The target is an IRF tryptophan pentad repeat domain-containing protein.

Target sequence: MSGSSGNGKLRQWLIEQVDTGKYPGLVWEDRERTVFHIPWKHAGKQDYNRDEDAALFKAWALFKGKYREGIDKPDPPTWKTRLRCALNKSSDFEELVGRSQLDVSEPFKVYRVIPDGTKREICIYIYIYIYIYIYIYKLR

Starting antibody Fv, with its heavy (HC) and light (LC) chains each numbered sequentially: VH: QVQLVQSGAEVKKPGASVKVSCKASGYTFTRYPIHWVRQAPGQGLEWMGRISPYSGSAKYAPRLQDRVTMTRDTSTSTVYMELSSLRSEDTAVYYCARFWTPKDLYWGQGTTVTVSS VL: DVVMTQSPLSLPVTLGQPASISCKSSQSLQDSSGNSSLNWFQQRPGQSPRRLIYEASKLDSGVPDRFSGSGSGTDFTLKISRVEAEDVGVYYCMQYKDRLYTFGQGTRLEIK

Here is the predicted structure of the unmutated complex.
Amino acid sequence: MSGSSGNGKLRQWLIEQVDTGKYPGLVWEDRERTVFHIPWKHAGKQDYNRDEDAALFKAWALFKGKYREGIDKPDPPTWKTRLRCALNKSSDFEELVGRSQLDVSEPFKVYRVIPDGTKREICIYIYIYIYIYIYIYKLR
Amino acid sequence: QVQLVQSGAEVKKPGASVKVSCKASGYTFTRYPIHWVRQAPGQGLEWMGRISPYSGSAKYAPRLQDRVTMTRDTSTSTVYMELSSLRSEDTAVYYCARFWTPKDLYWGQGTTVTVSS
Amino acid sequence: DVVMTQSPLSLPVTLGQPASISCKSSQSLQDSSGNSSLNWFQQRPGQSPRRLIYEASKLDSGVPDRFSGSGSGTDFTLKISRVEAEDVGVYYCMQYKDRLYTFGQGTRLEIK
């Protein structure tokens, strides 16, 4: 499953990775585990370390079966793009763009974990208020 | 301890320029942007812009972008804000600040700039 | 450019009574999850600003729980349930959604 993931696999997998604390900079911001930082260093940066800075992206590629250690050629830019696209398509995570810090020596994005299930269909009341007659069909 | 220490007070005439420094210590200088905020007497806070100490790239508030320049010197862990074509309404206290995540917010002590004839 | 408008600009309050400060943005600060990119700051005379509230409603560390924030989208409120003498100062909202930050004009809270 390339370029996109469903609610269950990315949500559960990524939250587990943040919880473990094994990726430097991949950390919860709050004790309620609602907001986290994800390191986002560009491969062209002077101090880029492939083994450290691409580790999370590699782990996602391994988990999805898109990369096989010792068989496939390492491709960190593709690994990063796959996770980026998965995050962009996800209904479980939303980037807090005003708080992301990309032009710094240790760049990171900030994401909020969207509450599961019940909120996805109906918690976006701004859509309900604006388009009630359109969204009544989706309240199910 | 994170500290932002600013240069001293300045008195300037209209039409001149002022350059305020902000020296950072207690953390890795290049990891966080430095913002500049000013406050005219009896008035509110105005965000002026920010600079990345890593790249030197800056973003300015649209109201000020043609008069403000921000630079940095990584060897001294110092950022600078220069405001040109000064007017009396530029009289203010100028703050540098490190805005990073809701848990960590640090301000410099402020630099008073007075613009008078 | 996002404009932040506060009301009232001056707020005289009796000790022990509640206070309420409004902040309105010219554009929505709300994400699809209902969270809003809005801070509240307190500035005491002669001091640097201190953050009270982040993400419209989350209390910063060390801030007394008599302070609370509410609101979403374009309308936000800071409340002090019981004003104390140490609460004198100027209160600002600030938006940070688009990395071009803007402050409200400030609300001066004074004891009657």

All structures and binding changes here come from a model's prediction of each variant's interface, not from measurement.

The first design carries LC S32R, which improves predicted binding. In CDR-L1, the serine hydrogen bonds to target E94 through both its backbone and its side chain. Arginine keeps the backbone bond, lies against the glutamate and forms a salt bridge with it. That charge pairing probably explains the gain, even as LC R99 eases away from target G98. This design becomes the template, the best so far and the base for further mutations.

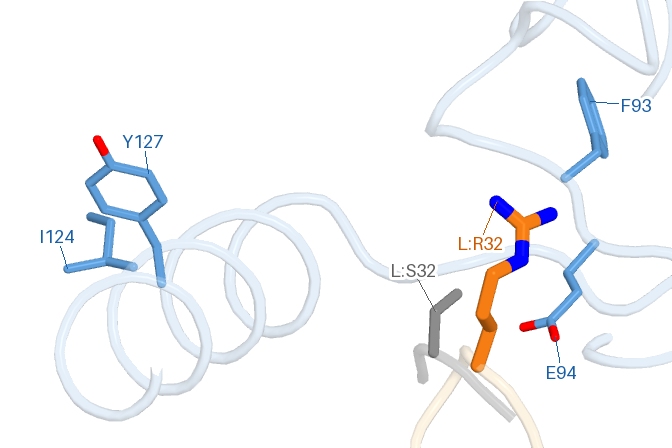
LC S32R, with the old side chain in gray, the new one in orange and target residues, including F93 and E94, in blue. Throughout, dashed lines are the polar contacts of just the one model drawn; the text follows the consensus of the predictions, so the two can differ.

What HC T30N does to predicted binding is leave it about as it is. Asparagine preserves this CDR-H1 position's backbone hydrogen bonds to target S105 but drops the side-chain bond, and LC R99 loses its bond to the backbone of target V97. Neither loss seems to matter much. The template keeps threonine.

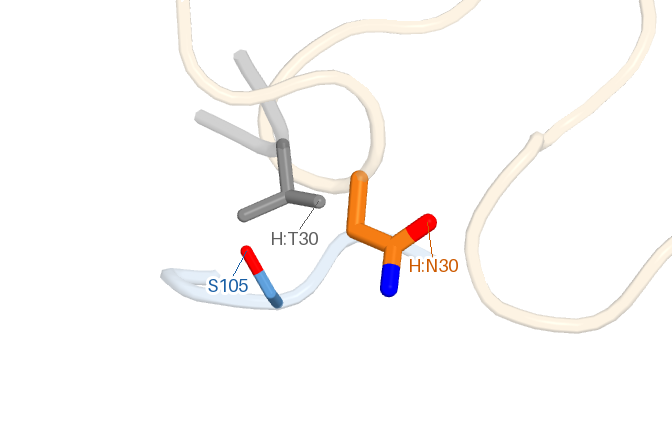
HC T30N beside target S105.

Next is the design pairing LC S33Y with LC K97Q. Predicted verdict: an impaired binder. Tyrosine presses against target E94, R112 and I114, which serine only grazes, while the glutamine in CDR-L3 finds no steady partner. Meanwhile, LC R32 loses its hold on target E94, salt bridge included. The bulky ring may be displacing its neighbor, though neither mutation is tested alone. Both are dropped.

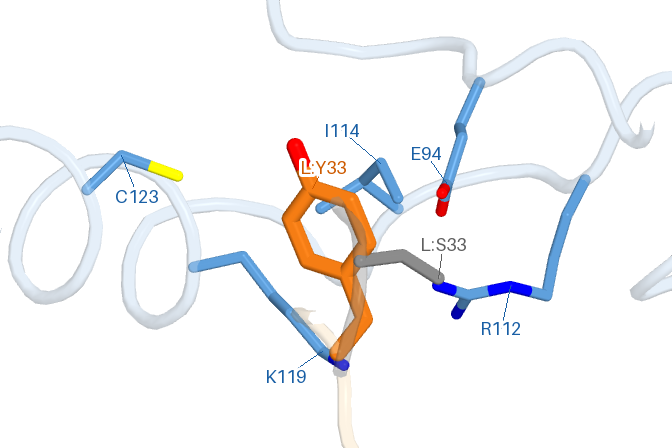
LC S33Y among target residues including E94, R112 and I114.

For LC N35Y, the predicted call is enhanced binding. Both asparagine and tyrosine at this CDR-L1 position rest against target R112, but an aromatic ring offers arginine a broader surface, which may be the advantage. Elsewhere, LC K58 gains a salt bridge to target D30, and LC R99 gives up its hydrogen bond to target V97. The mutation joins the template.

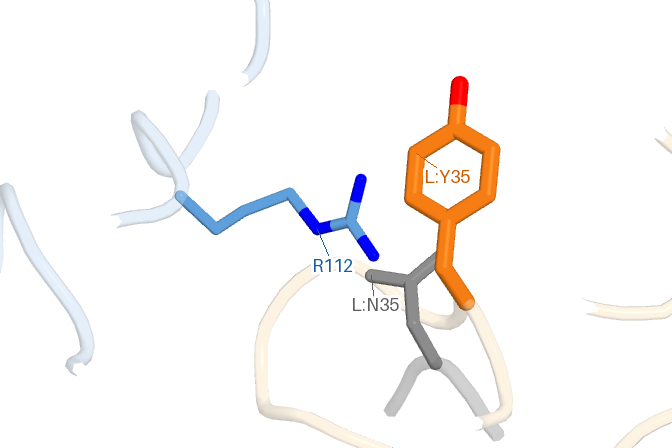
LC N35Y next to target R112.

With HC P33Y and LC S33A together, the modelled affinity rises sharply. In CDR-H1, proline sits against target Q101 and V104. Tyrosine retains those contacts, extends to target D103 and hydrogen bonds to the backbone of target L102 and D103. Its own backbone, which now has the amide hydrogen that proline lacks, bonds to target Q101.

The LC alanine nestles against target R112, I114 and P115, where the template's serine meets just R112. HC Y32 also picks up target F108 and LC K97 forms a salt bridge with target E94, although HC W100 leaves target R99. The tyrosine's hydrogen bonds are a tempting explanation, but the two mutations' shares cannot be separated. Both enter the template.

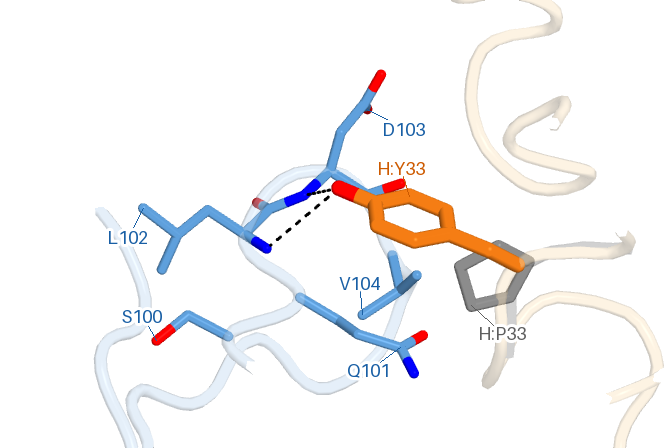
HC P33Y with the target stretch from S100 to V104.

Should HC R31S be made, recognition of the target is expected to continue much as before. This CDR-H1 arginine only skims target Q101 and V104 through E106, whereas serine hydrogen bonds to target S105. An exposed hydrogen bond often just replaces one to water, which could be why it adds so little. The template is unchanged.

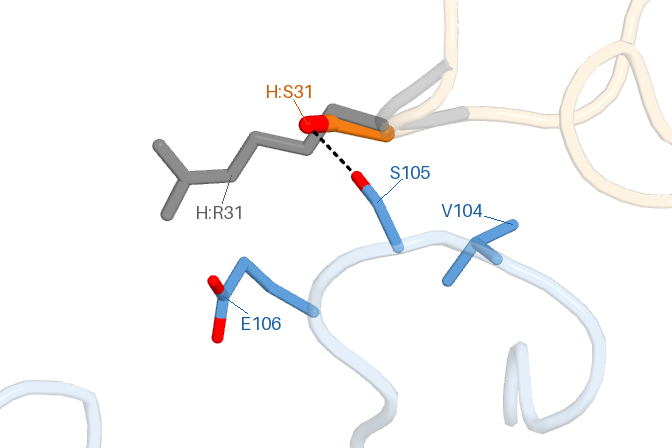
HC R31S near target V104, S105 and E106.

HC P102M has no appreciable effect on predicted binding. Proline and methionine both lean on target E29 from CDR-H3, and the longer, more flexible side chain finds nothing new to hold. Proline stays.

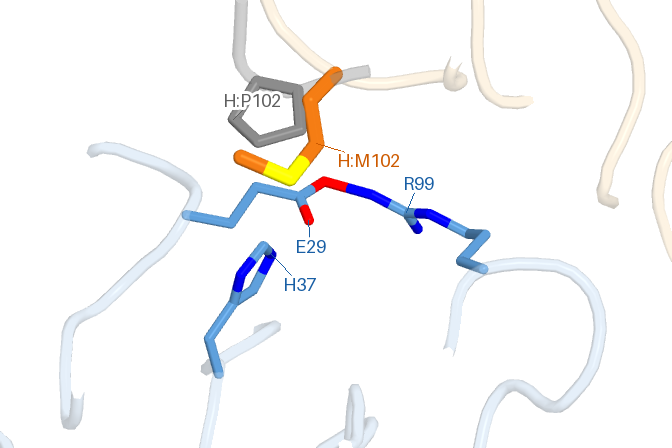
HC P102M with target E29, H37 and R99.

What HC S57Y does to computed binding is leave it roughly level. Serine and tyrosine alike only brush target D103, suggesting that this CDR-H2 position lies at the rim, where added bulk buys little. HC Y32 also slips off target F108. The mutation is not kept.

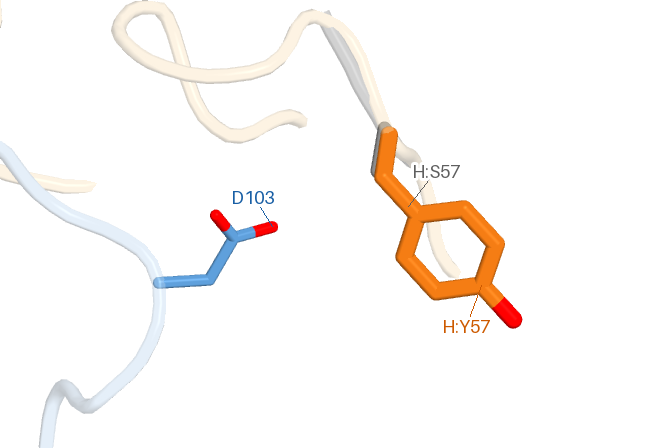
HC S57Y and target D103.

Next is the LC E55D design. Predicted verdict: an equivalent binder. Aspartate is shorter than glutamate but still makes the salt bridge from CDR-L2 to target R112, so either reach appears sufficient. HC W100 regains target R99, while LC K97 loses its backbone bond to target G98. The template retains glutamate.

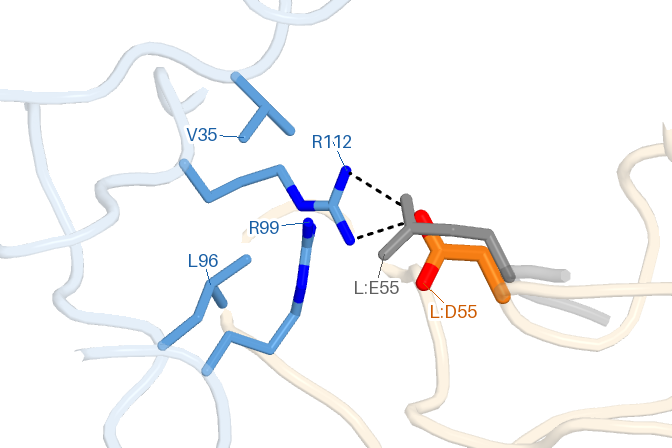
LC E55D with target V35, L96, R99 and R112.

For HC Y54S combined with HC P102Y, the predicted call is essentially unchanged binding. In CDR-H2, serine keeps the tyrosine's contact with target V104 but gives up a hydrogen bond to target K45 and contact with target D103 and S105. The new CDR-H3 tyrosine rests on target E29, just as proline does. The contacts do not explain why those losses cost so little. Neither mutation is carried forward.

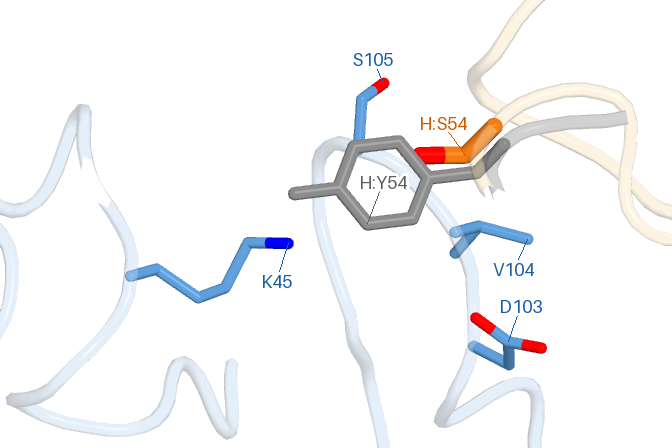
HC Y54S with target K45, D103, V104 and S105.

With LC K97R, the predicted affinity stays about where it was. Arginine preserves lysine's salt bridge to target E94, which may be the main job of this position. The backbone bond to target G98 disappears, and HC W100 settles against target R99. Lysine remains in the template.

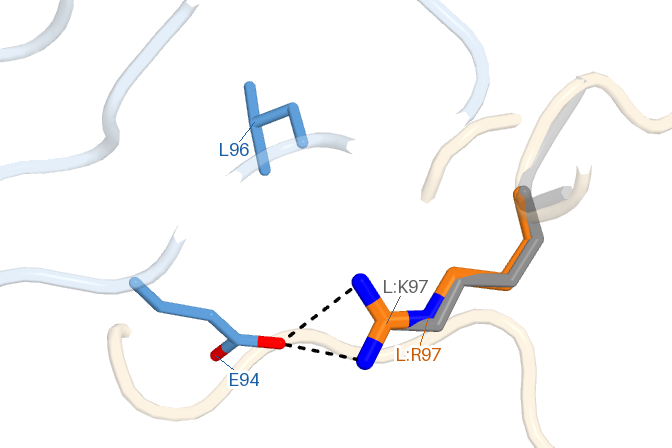
LC K97R near target E94 and L96.

Should HC S52R and LC E55A be made together, recognition is predicted to deteriorate severely. In the template, the CDR-H2 serine tucks against target D103 and bonds to its backbone, while the LC glutamate pairs with target R112. The mutant cannot be placed on the target with confidence, so its contacts are unknown, and this design alone cannot apportion blame. The template stands.

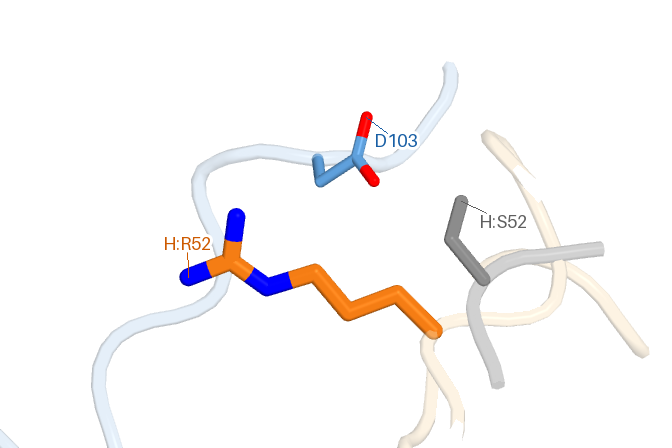
HC S52R, in the design that also carries LC E55A, with target D103.

HC S52R on its own greatly weakens predicted binding. Arginine forms a salt bridge with target D103 but forfeits serine's bond to that residue's backbone. CDR-H1 suffers too: HC T30 loses a backbone hydrogen bond to target S105, HC Y32 leaves target F108, and HC Y33 no longer lies against target D103. The long side chain probably pries apart a snug site despite its complementary charge. This mutation is enough for a large loss, leaving the effect of LC E55A unresolved. Serine stays.

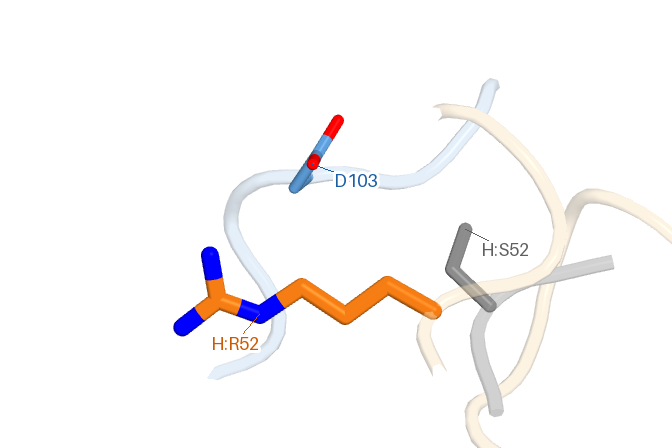
HC S52R as a single mutation, with target D103.

What HC P102A and LC D98Q do to modelled binding is leave it much the same. Alanine has only glancing contact with target E29 and R99, where proline sits against E29. In CDR-L3, both aspartate and glutamate scarcely reach target G98. Neither position seems to bear much load, and the template is left alone.

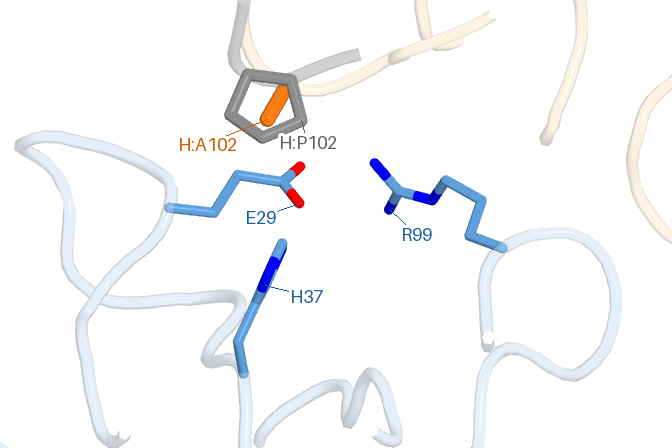
HC P102A with target E29, H37 and R99.

Next is the LC Y35F design. Predicted verdict: an equivalent binder. Phenylalanine lacks the hydroxyl yet still lies against target R112, supporting the idea that the ring is the useful part. The template keeps tyrosine.

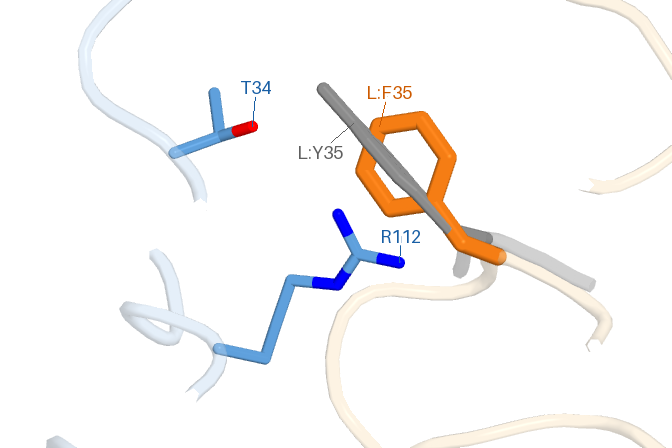
LC Y35F near target T34 and R112.

The best design overall combines HC P33Y with LC S32R, LC S33A and LC N35Y. It is predicted to bind far better than the start, with a confidently modelled interface.

Its sequence: VH: QVQLVQSGAEVKKPGASVKVSCKASGYTFTRYYIHWVRQAPGQGLEWMGRISPYSGSAKYAPRLQDRVTMTRDTSTSTVYMELSSLRSEDTAVYYCARFWTPKDLYWGQGTTVTVSS VL: DVVMTQSPLSLPVTLGQPASISCKSSQSLQDRAGYSSLNWFQQRPGQSPRRLIYEASKLDSGVPDRFSGSGSGTDFTLKISRVEAEDVGVYYCMQYKDRLYTFGQGTRLEIK

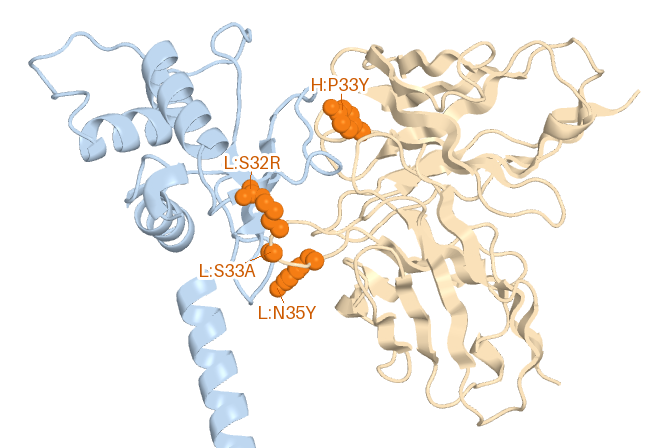
The whole final complex, with the target in pale blue, the binder in pale orange and the side chains that differ from the start as orange spheres.

The predictions favor a binder that holds the target's Q101 to S105 loop with its heavy chain. That means a small serine at HC 52, backbone hydrogen bonds from HC 30 and, probably, tyrosine at HC 33, tested only alongside LC S33A. On the light chain, they favor positive side chains at LC 32 and LC 97 facing target E94, and an aromatic ring at LC 35 against target R112, which either acidic residue at LC 55 can also engage. HC 31, HC 57 and HC 102 tolerate the replacements tried without benefiting. The thing to avoid is bulk where it may dislodge a neighbor's contacts: possibly tyrosine at LC 33, and above all arginine at HC 52, however attractive its salt bridge looks.